Designing a nanobody against a PVC group cyclase

The starting design is a nanobody that sits against the beta strands of a cyclase from the PVC group of bacteria. The target sequence may represent just one domain of that protein.

Target sequence: MPHLLVHHKVKDFPTWKAGYDDHKHARDAAGLKELHLLQGAEDPNDVVLLFAAEDLGKMREFLGSDDLKDTMARLGVVPPPLLVELA

Starting nanobody: QVQLVESGGGLVQAGDSLRLSCAASGRTSSILLMAWFRQAPGKEREFVAAIIAAIDFTYYADSVRGRFTISKDNAKNTVNLRMNSLKSEDTAIYYCAAVTEYSTVSVSDVSSYRYWGQGTQVTVSS

Co-folded model of the target and the binder:
């Protein structure tokens, strides 16, 4: 099963988390299942997510989508995000 | 703008331990991900281990999981690879690599890494 690891910094974790939760429908449509959501031990605004990726094609379409780009900007994700495909 | 220098390679016996270090210099605050790769003679570079610079998330190739440990020392700007229970098949040139800019990264794909060290030789005799 492929996996996706996401690491990015956010301006404010509670604000980001609320919007992240509201965006679950888009992740579901992309076949992404959240396995872990972690915060940095030294900075709670460092966020790491691990997903199971059921469909790499749908995942890549979502990752390149305007919806995700706009959502990340609105929720205060600090560029650059790191997206790591894991085998 | 990032320079990587590996050290700590050498000749050891099977079953021994060895510790590699990767010293980073330059714009080290831009480093997002650091990894170790290795290349045996006549083979392609293969992924060994990776660590995310901002947090303590680590990821390992199956062939080394449980034997190798990647760690970072922020005070020295180094990433280390402790290799336990070494086998003859671990013989290779070990390379440190870094990701500094956003892209979709495949952790095991050499093309995902922009910066590379010159490598350090590890030889495990049986």
């Amino acid at each position: 099963m492929p996996h996706l690891l996401v690491h990015h910094k956010v301006k404010d974790f509670p604000t980001w988390k609320a919007g992240y939760d509201d965006h679950k429908h888009a992740r579901d449509a992309a076949g992404l299942k959240e396995l872990h959501l972690l915060q940095g031990a030294e900075d709670p605004n460092d966020v790491v997510l691990l997903f199971a990726a059921e469909d790499l094609g749908k995942m890549r379409e979502f990752l390149g989508s305007d919806d995700l780009k706009d959502t990340m900007a609105r929720l205060g994700v600090v560029p650059p995000p790191l997206l790591v495909e894991l085998a | 703008q990032v320079q990587l220098v590996e050290s700590g390679g050498g000749l050891v016996q099977a079953g021994d331990s060895l510790r590699l270090s990767c010293a980073a210099s330059g714009r080290t605050s831009s480093i997002l991900l650091m990894a170790w790769f290795r290349q045996a003679p006549g083979k392609e570079r293969e992924f060994v281990a990776a660590i995310i610079a901002a947090i303590d998330f680590t990821y390992y190739a199956d062939s080394v999981r449980g034997r190798f440990t990647i760690s970072k020392d922020n005070a020295k700007n180094t990433v280390n690879l402790r290799m336990n229970s070494l086998k003859s098949e671990d013989t290779a040139i070990y390379y440190c690599a870094a990701v500094t800019e956003y892209s979709t990264v495949s952790v095991s794909d050499v093309s995902s890494y922009r910066y590379w060290g010159q490598g350090t030789q590890v030889t495990v005799s049986s």

Residues are numbered sequentially along each chain, without an antibody numbering scheme. The binder's CDR3 runs alongside the target's last strand, with V105 and V107 making backbone hydrogen bonds to target L83 and E85, while Y102 rests on target P80 and P81. From CDR2, I52 and F57 meet target L5, I55 meets V48, and Y59 reaches L86 and A87. L32 in CDR1 touches target L82. All structures and binding changes described here are predictions from a computational model, not experimental observations.

Each design is compared with the parent sequence, meaning the best one so far. Changes always refer to binder residues.

The first design makes the change Y59→F in CDR2. The tyrosine lies against target L86 and hydrogen bonds to the backbone of target A87. Predicted affinity decreases, and the model cannot place the binder reliably. Phenylalanine keeps the ring but lacks the hydroxyl, so that polar group may help anchor the loop. The tyrosine stays.

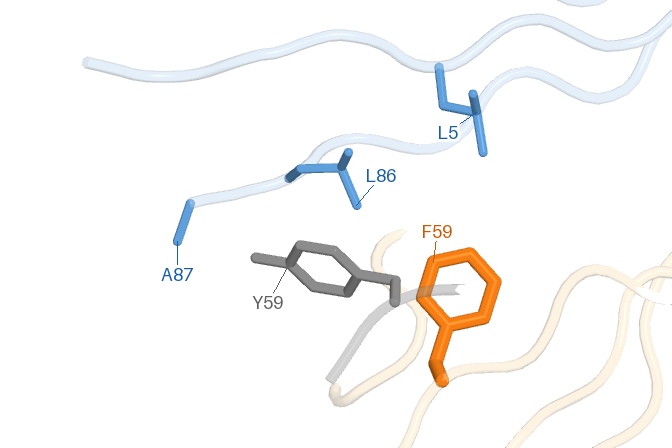
Y59→F beside target L5, L86 and A87, with the old side chain in gray, the new one in orange and target residues in blue. These views use one predicted model apiece and draw its polar contacts as dashes; the discussion ignores those that don't recur across predictions.

S106→R alters a CDR3 serine that only grazes target E85. Predicted binding is stronger, and the change enters the parent sequence. The arginine forms a salt bridge with E85 and lies against both it and target R60. Pairing with the glutamate apparently outweighs the nearby positive charge of R60. Elsewhere, binder I52 gains contact with target L82, and I55 with target H7.

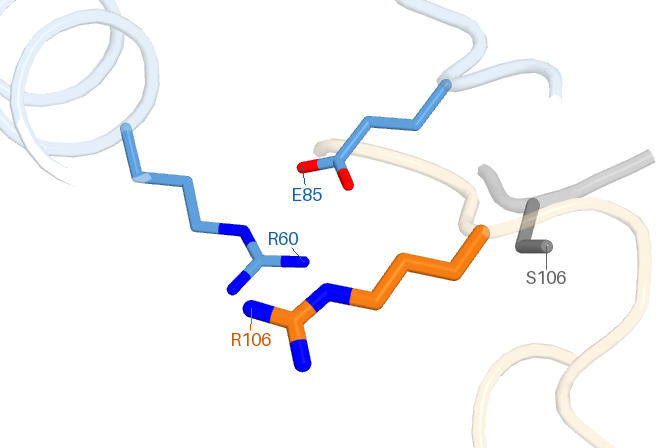
S106→R with target R60 and E85.

Next, Y59→I is combined with R106→K. The tyrosine contacts target L86 and A87, and the arginine pairs with target E85. This design is expected to be a weaker binder and is dropped. No dependable pose emerges. Lysine keeps the charge while isoleucine gives up both ring and hydroxyl, which makes position 59 a suspect, but the two effects cannot be separated.

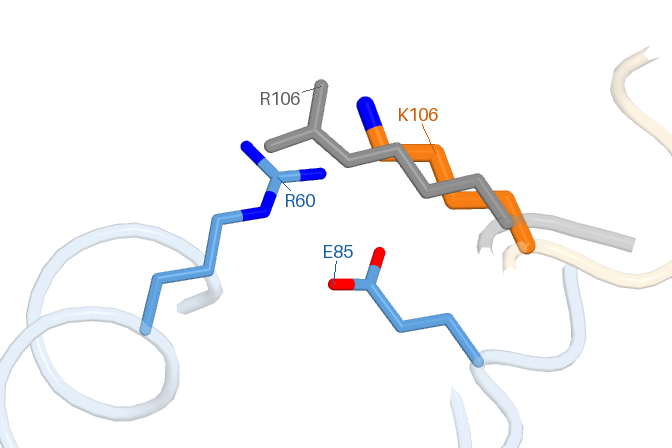
R106→K with target R60 and E85.

I55→V shortens a CDR2 side chain that touches target H7 in the parent sequence. Predicted affinity increases greatly, and the valine is carried forward. It now sits against target L38 and V48. Binder F57 also reaches target L50, V105 reaches L82, and S103 adds a backbone hydrogen bond to L83, while the I52 contact with L82 and the T104 contact with E85 disappear. The smaller side chain probably lets the whole binder settle differently, extending the strand pairing.

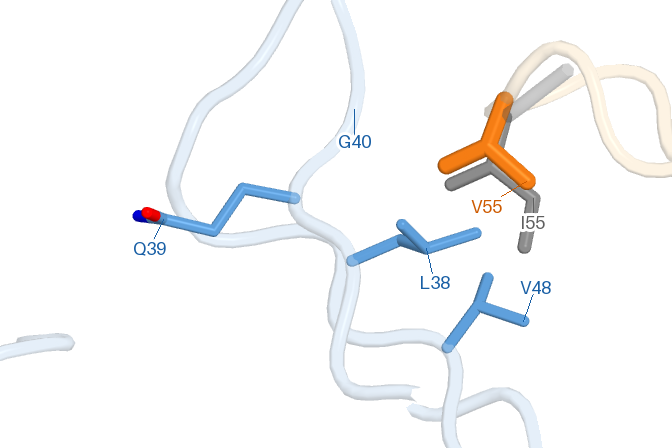
I55→V near target L38, Q39, G40 and V48, with the old binder laid onto the new pose.

The following design brings together Y59→W, E101→R and S103→A. Y59 rests on target L86, while in CDR3 E101 brushes target L82 and S103 bonds through its backbone to target L83. The combination is predicted to be highly damaging, leaving the parent sequence as it is. The binder's position becomes uncertain, so contacts offer no explanation. The bulkier ring, the charge reversal or the lost serine hydroxyl could each contribute.

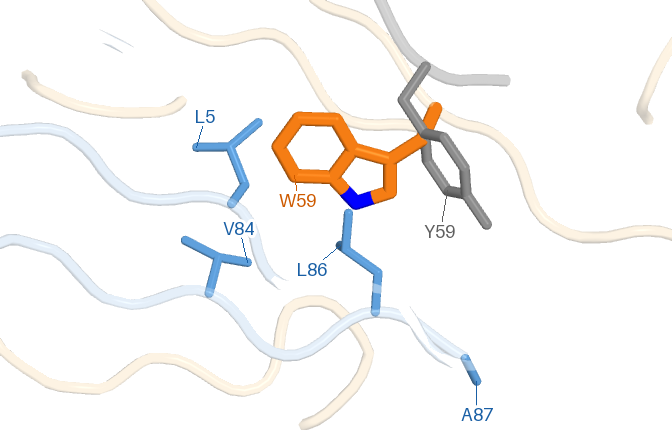
Y59→W with target L5, V84, L86 and A87.

Another design pairs Y59→W with L33→S and S103→T. L33, in CDR1, touches target V84, and Y59 and S103 meet target L86 and L83 as before. Predicted binding is much weaker, again without a trustworthy pose, and none of the changes is kept. Tryptophan is common to this design and the previous one, but replacing a hydrophobic leucine with serine next to V84 could also be costly.

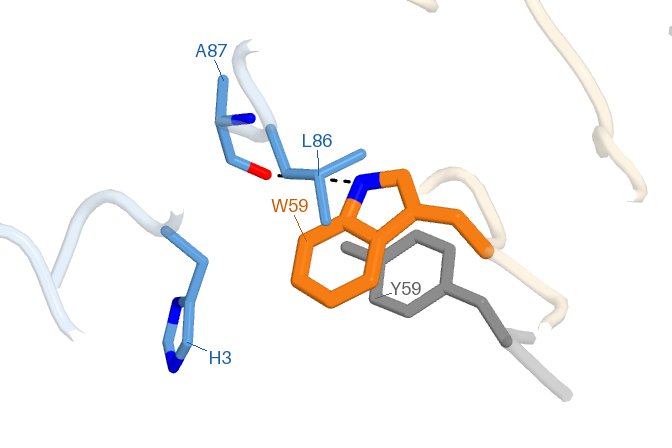
Y59→W with target H3, L86 and A87.

I52→Y, F57→H and Y102→R put more polar groups at the interface. Beforehand, I52 touches target L5, F57 spans L5, L50 and L86, and Y102 covers P80, P81 and L82. Predicted affinity decreases sharply, and the design is set aside. Y52 and R102 both hydrogen bond to target H7, but H57 retains only L50, and R102 loses P81. Binder V55, V105 and V107 also lose their contacts with target V48, L82 and V84, respectively. The new hydrogen bonds seem not to compensate for disturbed hydrophobic packing.

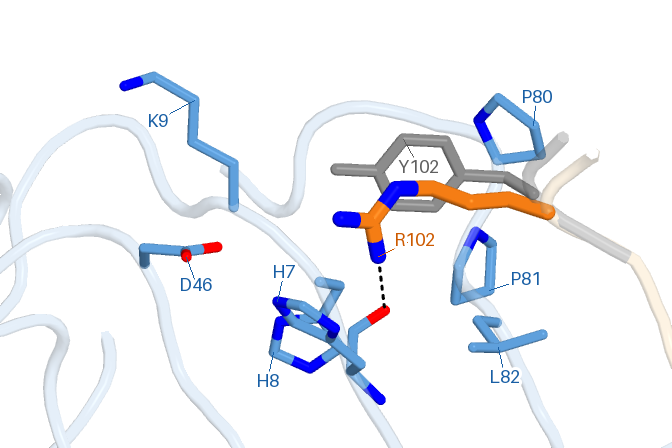
Y102→R among target H7, H8, K9, D46, P80, P81 and L82.

The next changes are M34→V, A54→I and S103→G. M34 in CDR1 has no lasting contact with the target, A54 in CDR2 touches target D46, and S103 pairs with the backbone of target L83. Together they are predicted to be advantageous, and all three join the parent sequence. I54 reaches target H7 and V48, G103 bonds to the backbones of both P81 and L83, and V34 stays off the interface. Binder V55 loses target L38, T104 loses L83 and V105 loses L82. Fuller packing at 54 or longer strand pairing could explain the gain, though neither is isolated here.

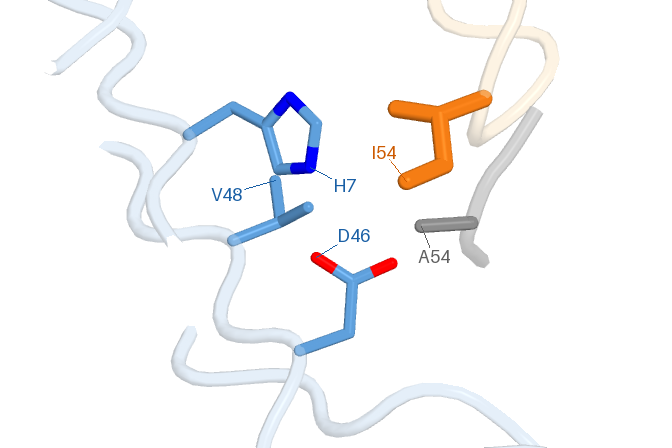
A54→I with target H7, D46 and V48.

Y59→L, made alone, exchanges the ring lying on target L86 for an aliphatic side chain. The result is expected to be a far weaker binder, so tyrosine remains. Leucine still touches L86, which suggests that hydrophobic contact is not sufficient. Taken with the phenylalanine result, this points to a need for tyrosine's shape and hydroxyl together, although the bond to A87 is not steady in every parent sequence.

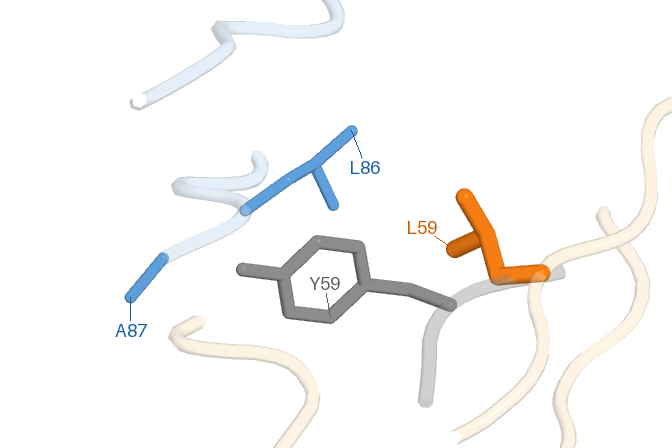
Y59→L with target L86 and A87.

L33→I and F57→L are both hydrophobic exchanges. L33 touches target V84, and F57 lies across target L5, L50 and L86. Predicted affinity increases, and both are carried forward. I33 keeps V84, while L57 touches only L50. The contacts do not explain the improvement, and neither change can be credited alone.

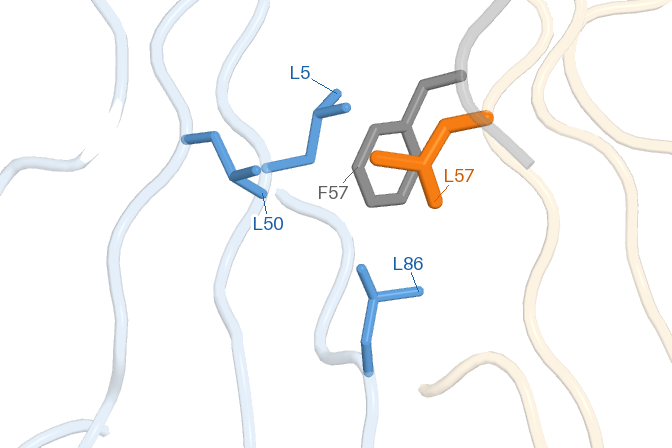
F57→L with target L5, L50 and L86.

S108→R replaces a CDR3 serine that hydrogen bonds to the backbone of target A87. The change is predicted to be tolerated, with no clear gain, and the parent sequence keeps serine. Arginine lies against A87 without making that bond, so one modest interaction may simply substitute for another.

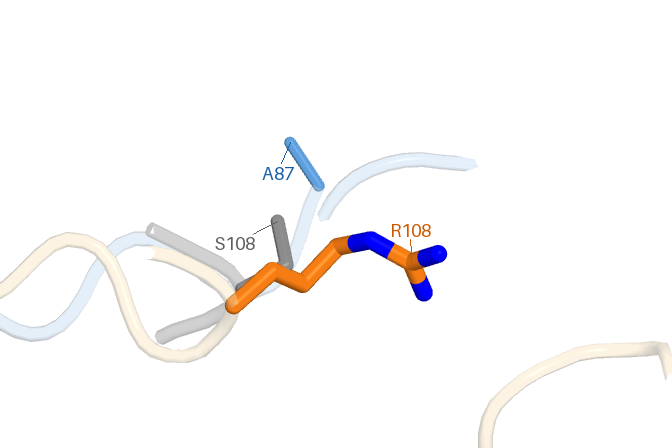
S108→R beside target A87.

G103→S restores the starting residue where glycine pairs with the backbones of target P81 and L83. Predicted binding is essentially unchanged, and glycine stays. Serine makes the same bonds, and binder T104 regains contact with L83. This pairing therefore does not need glycine, hinting that the earlier three-change gain owes more to position 54 or 34.

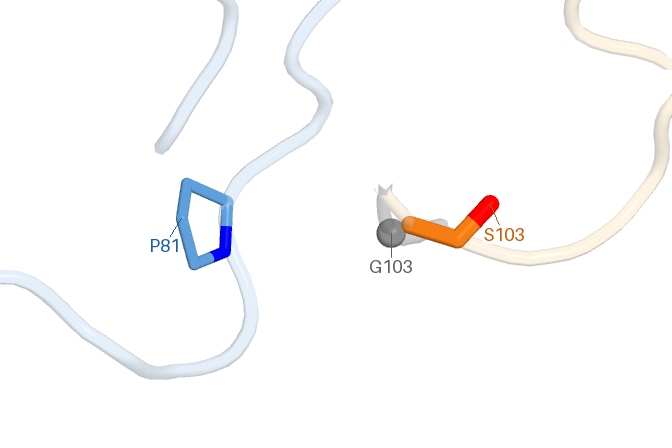
G103→S beside target P81.

G103→H comes with S108→T, at residues that bond to the target backbone at P81 and L83, and at A87, respectively. Predicted affinity decreases substantially, and both changes are discarded. H103 keeps the L83 bond but loses P81, and T108 has no persistent target contact, although T104 again touches L83. Bulkier residues may loosen both ends of the paired segment.

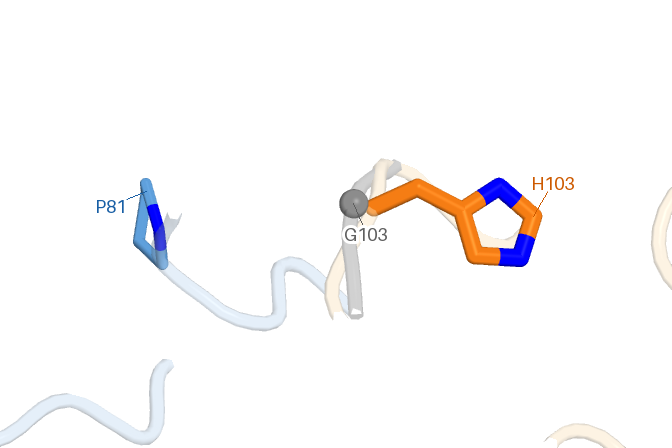
G103→H beside target P81.

The next design carries I52→L, Y102→W and S108→K. I52 contacts target L5 and V84. Y102 hydrogen bonds to target H7 and covers P80, P81 and L82, and S108 bonds to target A87. The set is predicted to be severely damaging and is not adopted. The model finds no convincing placement. Since arginine is tolerated at 108, the altered shapes at 52 and 102 are likelier causes than the lysine, but this is untested.

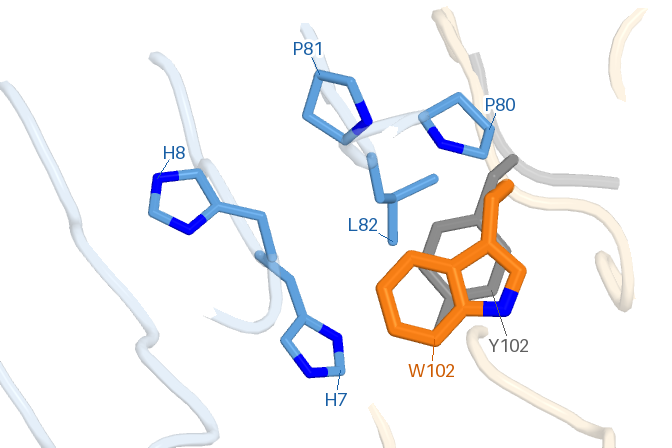
Y102→W among target H7, H8, P80, P81 and L82.

T104→G removes a CDR3 side chain that makes only glancing contact with target L83 and E85. Predicted binding is weaker, so threonine is retained. Glycine just skims L83. So little contact is lost that the cause may lie in the backbone, since beta-branched threonine favors an extended strand and glycine makes it more flexible.

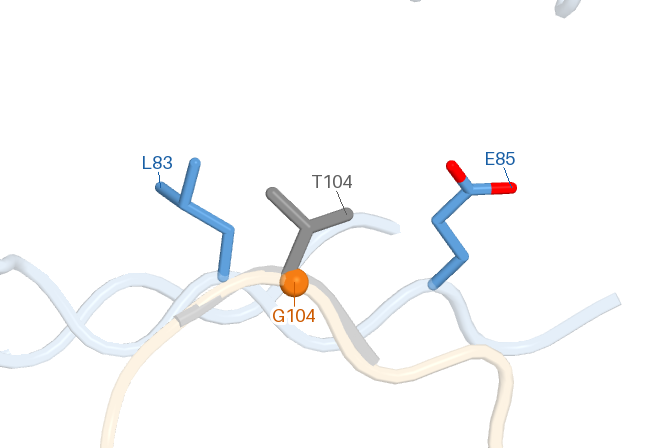
T104→G with target L83 and E85.

I52→F, I54→S and T104→V are made together. I52 touches target L5 and V84, I54 touches H7, and T104 lies lightly against L83 and E85. This design is expected to be a much weaker binder and does not replace the parent sequence. F52 keeps the same partners, S54 hydrogen bonds to H7, and V104 rests against L83. Crowding at 52 or lost hydrophobic bulk at 54 may be responsible, though the valine cannot be ruled out.

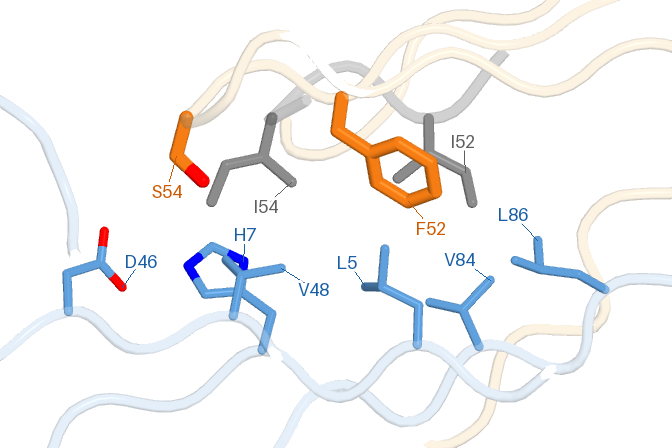
I52→F and I54→S with target L5, H7, D46, V48, V84 and L86.

The best design overall carries L33→I, M34→V, A54→I, I55→V, F57→L, S103→G and S106→R. Its predicted binding is far stronger than that of the starting design, and its interface is modelled with confidence.

Final nanobody: QVQLVESGGGLVQAGDSLRLSCAASGRTSSILIVAWFRQAPGKEREFVAAIIAIVDLTYYADSVRGRFTISKDNAKNTVNLRMNSLKSEDTAIYYCAAVTEYGTVRVSDVSSYRYWGQGTQVTVSS

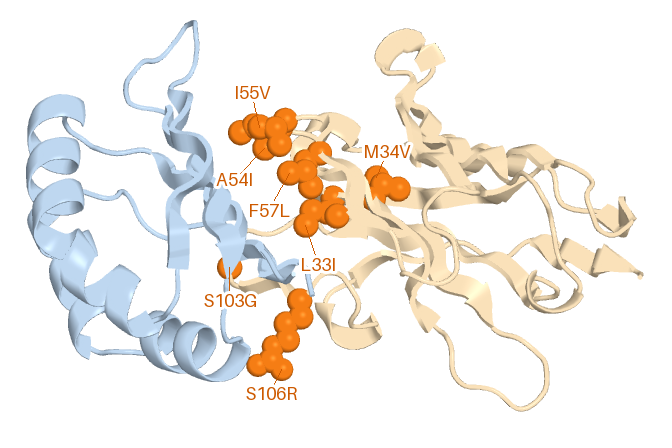
The final complex, with the target in pale blue, the binder in pale orange and side chains that differ from the start as orange spheres.

For this target, the predictions favor a CDR3 that pairs with the exposed strand, with binder residues 103, 105 and 107 bonding to the backbone of target P81, L83 and E85. They favor glycine or serine at 103, threonine over glycine at 104, and arginine at 106 to meet target E85. Position 108 accepts serine or arginine. Beside this strand, the preferred binder side chains are aliphatic: L32 against target L82, I33 against V84, I52 against L5 and V84, I54 against H7, V55 against V48 and L57 against L50. Binder Y59 lies on target L86 and A87, and Y102 on H7 and P80 through L82.

The predictions argue most clearly against replacing Y59 or putting glycine at 104. On weaker evidence, from combined changes only, they also disfavor replacing I52 or Y102, placing a bulky residue at 103, and trading hydrophobic packing for new hydrogen bonds to target H7.